Side-chain changes in a minibinder against an Acidimicrobiales N-acetyltransferase

The target is an N-acetyltransferase from Acidimicrobiales, possibly a single domain of the full protein.

Target sequence: MDISVHHATEADRFELRVNGELAAYADTRHLSDGVVEMPHTYTLPSFRGQGLAAQVVRAALDNLAADGHQVLPTCWFVAEFIDANPQYGHLLASNR

Starting 64-residue binder: MLEINGRKFKSEQELRHFLIEFFHDNADEIEAEQGIDAYEDPEAFREYFHQTKSRLLEKFRRLN

Here is the predicted structure of the unmutated complex.
Amino acid sequence: MDISVHHATEADRFELRVNGELAAYADTRHLSDGVVEMPHTYTLPSFRGQGLAAQVVRAALDNLAADGHQVLPTCWFVAEFIDANPQYGHLLASNR
Amino acid sequence: MLEINGRKFKSEQELRHFLIEFFHDNADEIEAEQGIDAYEDPEAFREYFHQTKSRLLEKFRRLN
């Protein structure tokens, strides 16, 4: 089983694919001052139960951190993921 | 040790990860069971998650 995450820049989201099929995604919306809002996370029904939402969110946060962004997690899942993984707390735009 | 369907959790972080994934993957079923109408009350789902998380974390701490 091949899992890959890609930054689909033209679609403004990070996409997770399983054997080439889209399975989950985390939307992004670039705001001012290098802040990226993450308003929506979705796992396609046939791919649920496998922890794919956490994987796409982790990859997105790692990518955004490497690019020097702060994150505004308006999606409840992303907000709770960061709460459960405090190593990402420094990315929170609200900490400013 | 807290068990859900025979699964034991080694830490609060492990339980938190389980809960966020479970609520994410089963949102429609949870809304139906709890009578949550996300259109009428968009915060109700999030409030239910927080209440469930708090209750289960407290139980985890008591049983640990």
């Amino acid at each position: 089983m091949d899992i890959s995450v890609h930054h689909a820049t033209e679609a403004d989201r990070f996409e997770l694919r399983v054997n080439g099929e889209l399975a989950a995604y985390a939307d992004t919306r670039h705001l001012s001052d290098g802040v990226v809002e993450m308003p929506h996370t979705y796992t396609l029904p046939s791919f649920r139960g496998q922890g794919l939402a956490a994987q796409v969110v982790r990859a997105a946060l790692d990518n955004l951190a490497a690019d020097g962004h702060q994150v505004l997690p308006t999606c409840w899942f992303v907000a709770e993921f960061i709460d459960a993984n405090p190593q990402y707390g420094h990315l929170l735009a609200s900490n400013r | 040790m807290l068990e859900i369907n025979g699964r034991k959790f080694k830490s609060e972080q492990e339980l938190r990860h389980f809960l966020i994934e479970f609520f994410h993957d089963n949102a429609d079923e949870i809304e139906a069971e709890q009578g949550i109408d996300a259109y009428e009350d968009p915060e109700a789902f999030r409030e239910y998650f927080h209440q469930t998380k708090s209750r289960l974390l407290e139980k985890f701490r008591r049983l640990n």

The target's site comprises a strand (Thr41 to Thr43), a loop (Arg48 to Gly51) leading into a helix at Leu52 to Ala54, and a largely helical stretch from Trp76 to Pro86. The binder faces it with two helices. All structures are predicted, and the outcomes are computed from their interfaces rather than measured. Each mutant is compared with its parent, the best design so far.

1. E21A/R46Y/H50D/K53F is predicted to weaken binding greatly. In the parent, binder Glu21 hydrogen-bonds to the target's Ala54 backbone, Arg46 rests on target Trp76, and His50 and Lys53 engage target Glu80. The mutant has no reliable pose, so the cause is unclear, though aspartate could repel Glu80.

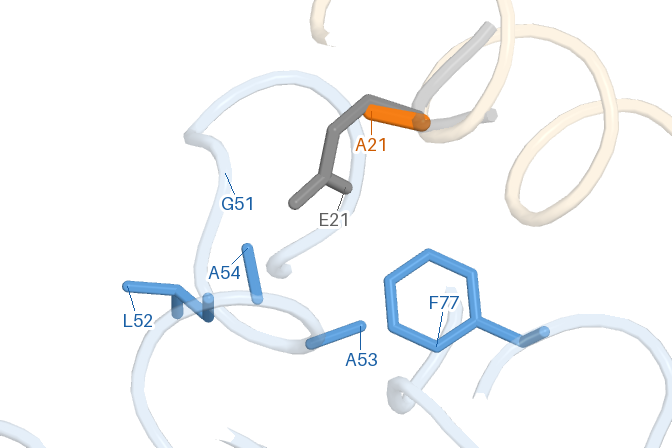
E21A near target Gly51, Ala54 and Phe77, with the old side chain gray, the new one orange and target residues blue. Throughout, dashed lines are the polar contacts of just the one model drawn; the text counts only contacts that most of the models share.

2. K53I lowers predicted affinity. Binder Lys53 forms a salt bridge with target Glu80, whereas isoleucine finds no lasting contact. The binder's Arg16 also loses its bridge to target Asp83. This acidic patch appears to prefer a positive partner.

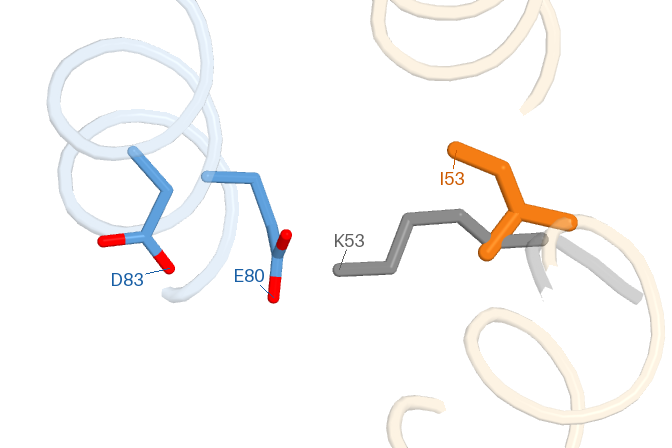
K53I with target Glu80 and Asp83.

3. H24N underperforms badly in silico. Binder His24 sits among target Thr41, Tyr42, Ala53, Trp76 and Phe77, hydrogen-bonding to the side chain and backbone of Thr43. Asparagine keeps only Trp76 and Phe77, probably because its small amide cannot span the space the ring fills.

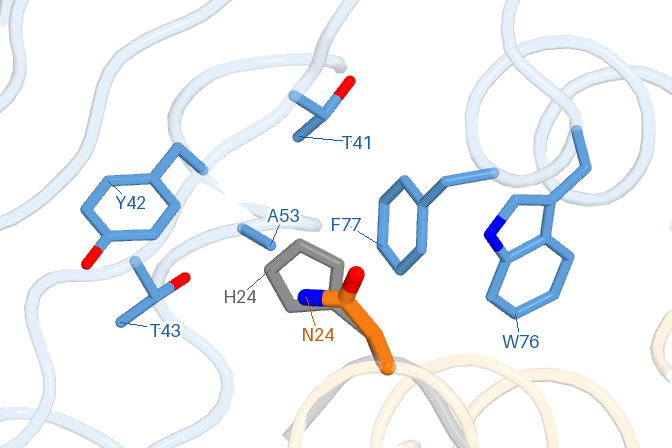
H24N with target Thr41, Tyr42, Thr43, Trp76 and Phe77.

4. With Q13R/I20V/D25T/R46K, predicted affinity decreases sharply. The parent's Gln13 and Asp25 hydrogen-bond to the backbones of target Ala84 and Gly49, respectively, while its Ile20 lies against target Phe77, Glu80 and Phe81. No dependable pose emerges to show which contacts survive.

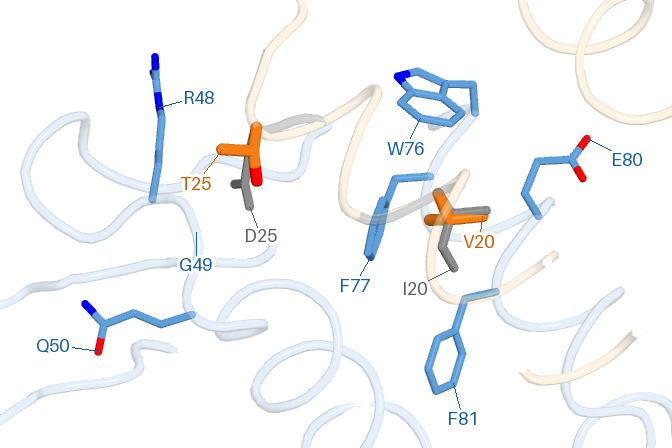
I20V and D25T, laid onto the parent's pose, with target Arg48, Gly49, Phe77 and Phe81.

5. I20H/E21Y/H50Y/K53N is predicted to impair binding severely. It introduces rings at neighboring positions on the binder's first helix and replaces His50 and Lys53, the polar partners of target Glu80. Crowding or lost charge pairing is plausible, but the pose is too uncertain to tell.

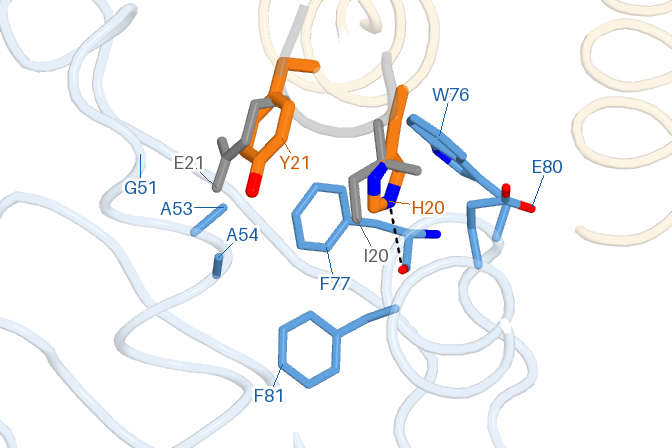
I20H and E21Y with target Gly51, Ala54, Phe77 and Phe81.

6. R16L/H17I/L19I/H50R underperforms in silico. Binder Leu16 still touches target Ala84 but cannot pair with Asp83, and Ile17 only grazes target Asn85, the histidine's hydrogen-bond partner. Binder Arg50 lets go of target Glu80, which Arg46 picks up, while position 19 stays off the interface. The lost polar contacts may together explain the decline.

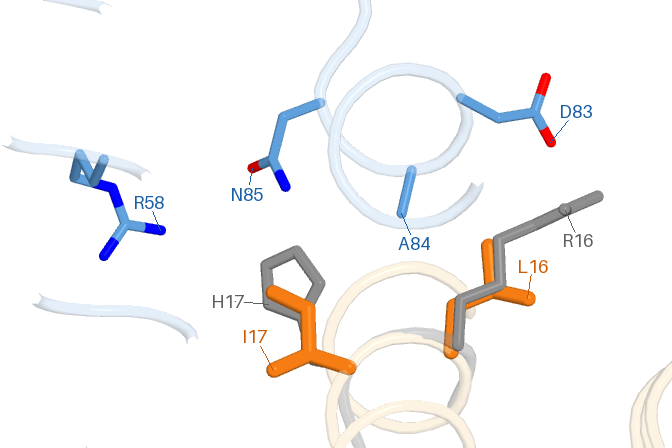
R16L and H17I with target Asp83, Ala84 and Asn85.

7. Predicted affinity drops steeply with F45A. Binder Phe45 packs against target Trp76 alongside Phe23 and Phe49, and alanine is too short to reach. The binder's Phe49 also slips off target Glu80. Aromatic cover for the tryptophan seems important, though Phe45 may also support the binder's fold.

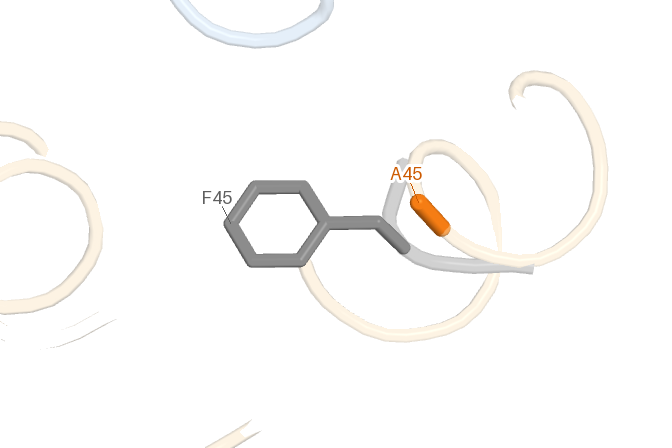
F45A, with the old binder laid onto the new pose and no target residue near enough to draw.

8. I20V is predicted to weaken binding substantially. The binder's valine retains target Phe77 and Glu80 but loses Phe81. That is a small difference for so large an effect, and the contacts do not fully explain it.

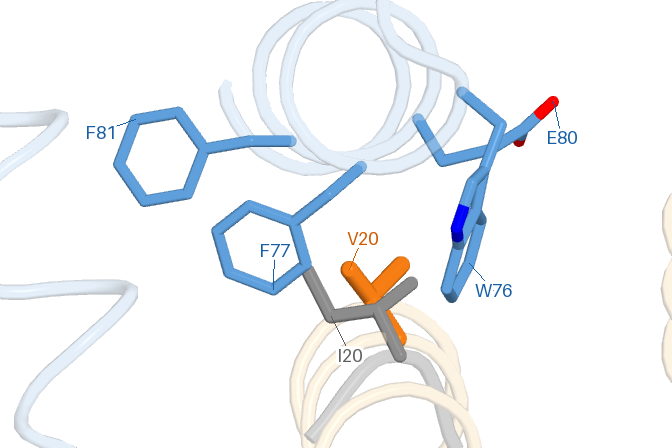
I20V with target Phe77, Glu80 and Phe81.

9. For R16Q/D25E/R46K/F49L, predicted affinity decreases. Binder Gln16 lacks the bridge to target Asp83, and Lys46 leaves target Trp76. Binder Leu49 preserves the phenylalanine's partners, while Glu25 holds the target loop and adds a backbone hydrogen bond with Arg48. The losses apparently outweigh the gains.

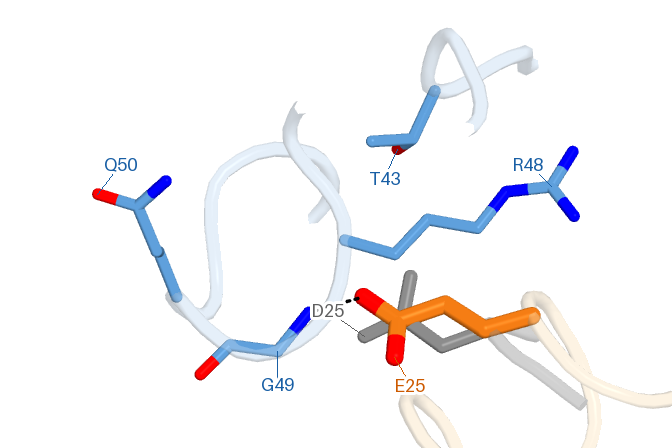
D25E with target Arg48, Gly49 and Gln50.

10. F23Y/D25E/F49L/K53L is predicted to impair binding. Binder Tyr23 and Glu25 keep their predecessors' contacts, but Leu49 and Leu53 lose target Glu80. Although binder Arg46 takes over that glutamate, links to target Phe81, Asp83 and Asn85 disappear, suggesting a looser fit along this helix.

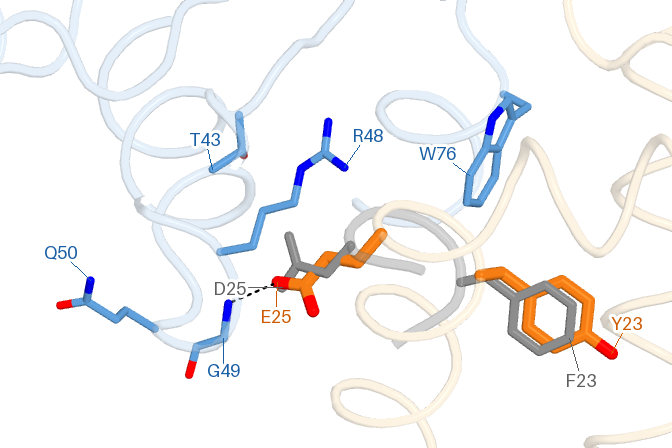
D25E and F23Y with target Arg48, Gly49 and Trp76.

11. R16K/H17N/E21Q/H50Q outperforms the starting design in silico and becomes the parent. The binder keeps its polar pairings: Lys16 with target Asp83, Asn17 with Asn85, Gln21 with the Ala54 backbone, and Gln50 with Glu80. Binder Asp28 gains a salt bridge to target Arg48, while His24 loses its bond to the target's Thr43 backbone and position 21 leaves target Phe77. The new bridge may help, but no single change can be credited.

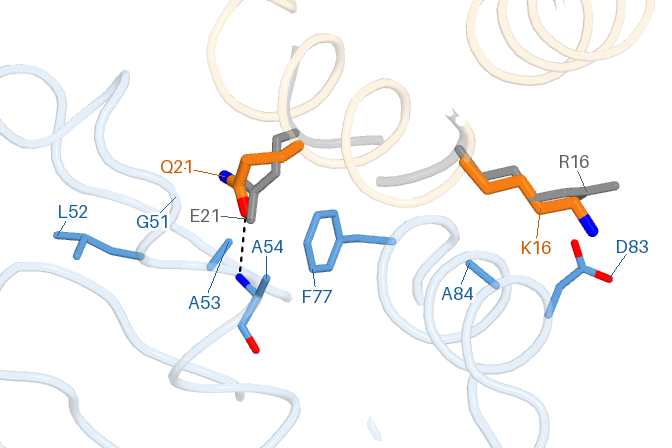
E21Q and R16K with target Gly51, Ala54, Asp83 and Ala84.

12. N17R/F23Y/R46K/K53Q brings a large decrease in predicted affinity. In this parent, binder Asn17 hydrogen-bonds to target Asn85, Phe23 touches target Trp76, and Arg46 and Lys53 both pair with target Glu80, the lysine also reaching Asp83. Disturbing that network could be costly, but the mutant has no trustworthy pose.

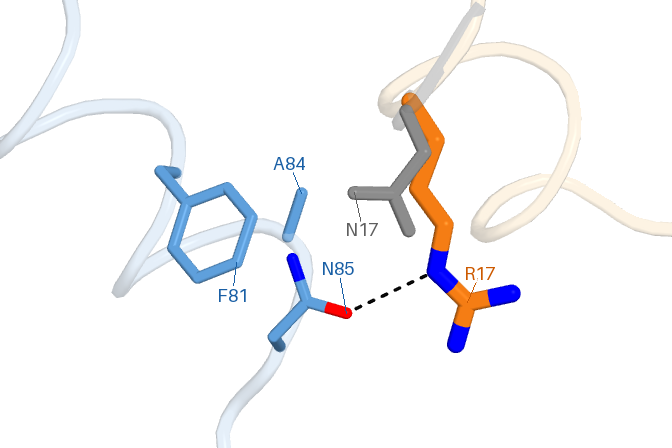
N17R with target Phe81, Ala84 and Asn85.

13. N17L/D25E/F45V/R46Y is predicted to weaken binding markedly. Binder Leu17 trades the bond to target Asn85 for packing against Phe81 and Ala84, and Tyr46 hydrogen-bonds to target Glu80 in place of a salt bridge. Binder Glu25 stays on the loop, but Asp28 releases target Arg48. The binder's Val45 misses target Trp76, echoing F45A.

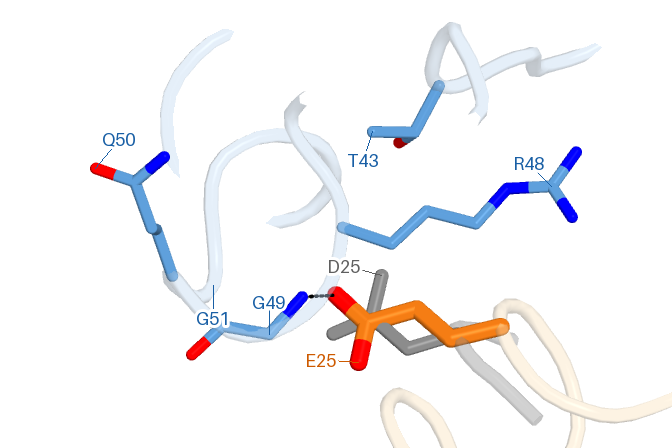
D25E with target Arg48, Gly49 and Gly51.

14. K16Q/N17E/Q21E/R46K underperforms the parent in silico. Binder Glu17 adds a salt bridge to target Arg58, and Glu21 bonds to the target backbone from Leu52 to Ala54. However, binder Gln16 only hydrogen-bonds to target Asp83, Lys46 loses target Glu80 and scarcely reaches Trp76, and Asp28 parts from target Arg48. New contacts apparently do not make up for these losses.

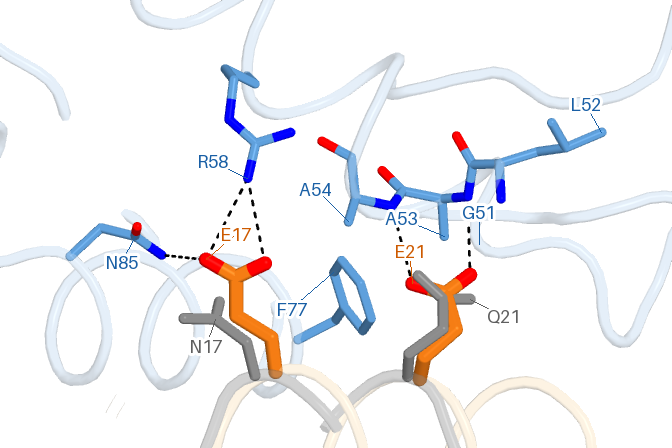
Q21E and N17E with target Leu52, Ala53, Ala54, Arg58 and Asn85.

15. Q13N leaves predicted affinity essentially unchanged, and the parent stays. Binder Gln13 hydrogen-bonds to target Asn85 and the Ala84 backbone, whereas the shorter asparagine simply rests against Ala84. These peripheral bonds seem to contribute little.

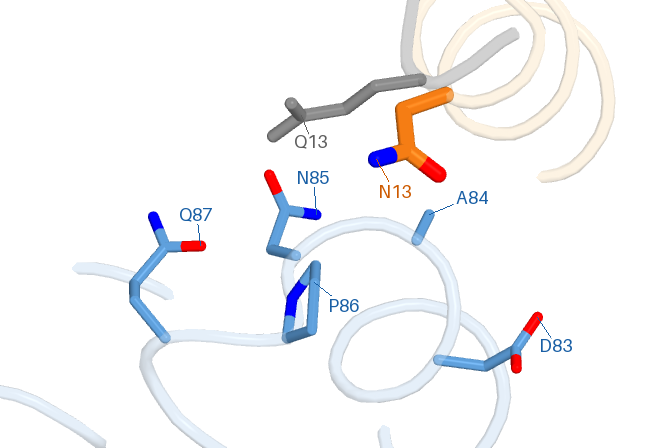
Q13N with target Ala84, Asn85 and Pro86.

16. I20A is predicted to improve binding and is carried forward. The binder's alanine touches only target Phe77, giving up Glu80 and Phe81, and binder Gln13 loses its hydrogen bonds. The contacts do not explain the gain. Valine fares poorly here in the earlier parent, so smaller is not simply better. Alanine's greater helix propensity than either branched residue may matter, as may the changed neighbors.

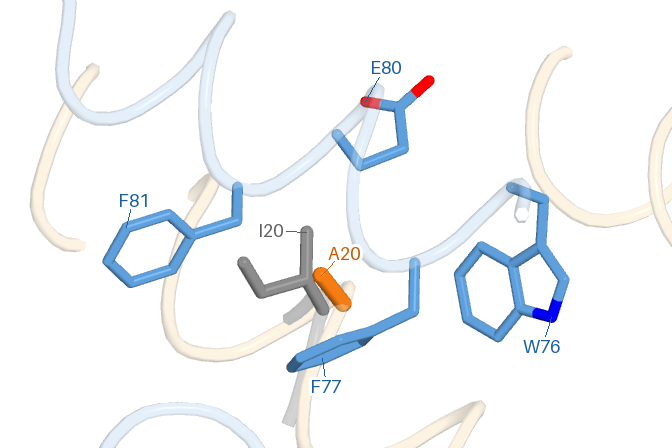
I20A with target Phe77, Glu80 and Phe81.

17. A20M/D28R/R46Y/F49V is predicted to impair binding greatly. Binder Met20 regains target Glu80 and Phe81, and Tyr46 adds a hydrogen bond to Glu80, which Val49 no longer touches. Binder Arg28 loses the aspartate's bridge to target Arg48 and may repel it, although this mutant cannot separate the four effects.

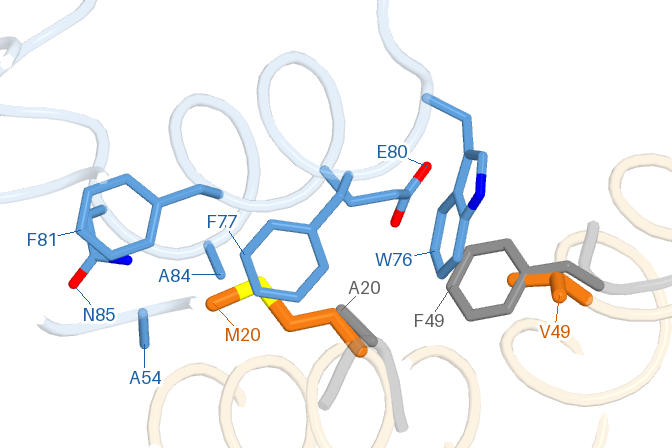
A20M and F49V with target Trp76, Phe77, Glu80 and Phe81.

The best design is mutant 16, which carries R16K/H17N/I20A/E21Q/H50Q. It has a confidently modelled interface and outperforms the starting design in silico.

Final sequence: MLEINGRKFKSEQELKNFLAQFFHDNADEIEAEQGIDAYEDPEAFREYFQQTKSRLLEKFRRLN

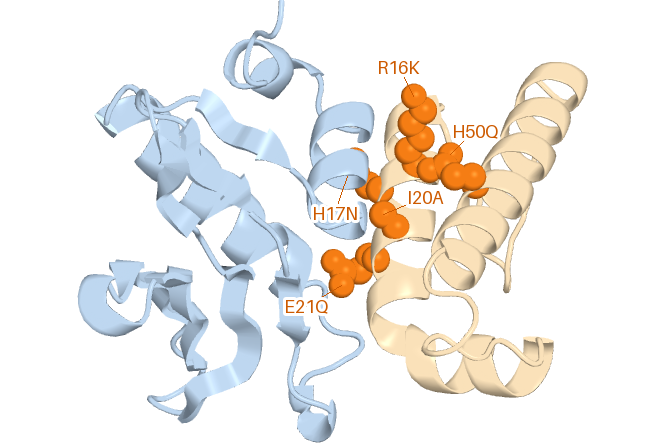
The final complex, with the target pale blue, the binder pale orange and side chains that differ from the start as orange spheres.

The predictions favor a binder that surrounds target Trp76 and matches the charges on either side. Single changes give the clearest support for binder His24, which fits between the target's strand and aromatic residues, Phe45 against Trp76, and Lys53 beside the acidic Glu80 and Asp83. At binder position 20, alanine is favored over isoleucine in the later background, while valine is costly in the original one. Position 13 tolerates either amide.

Combined changes suggest, less firmly, keeping binder Phe23, Arg46 and Phe49 around the tryptophan and a positive residue at 16 for target Asp83. The best design places neutral amides at 17, 21 and 50 for target Asn85, the Ala54 backbone and Glu80, and aspartates at 25 and 28 for the target's Arg48 loop. The predictions argue against shrinking binder positions 24 or 45, putting hydrophobic residues in place of its salt bridges, and assuming that more contacts mean a better design.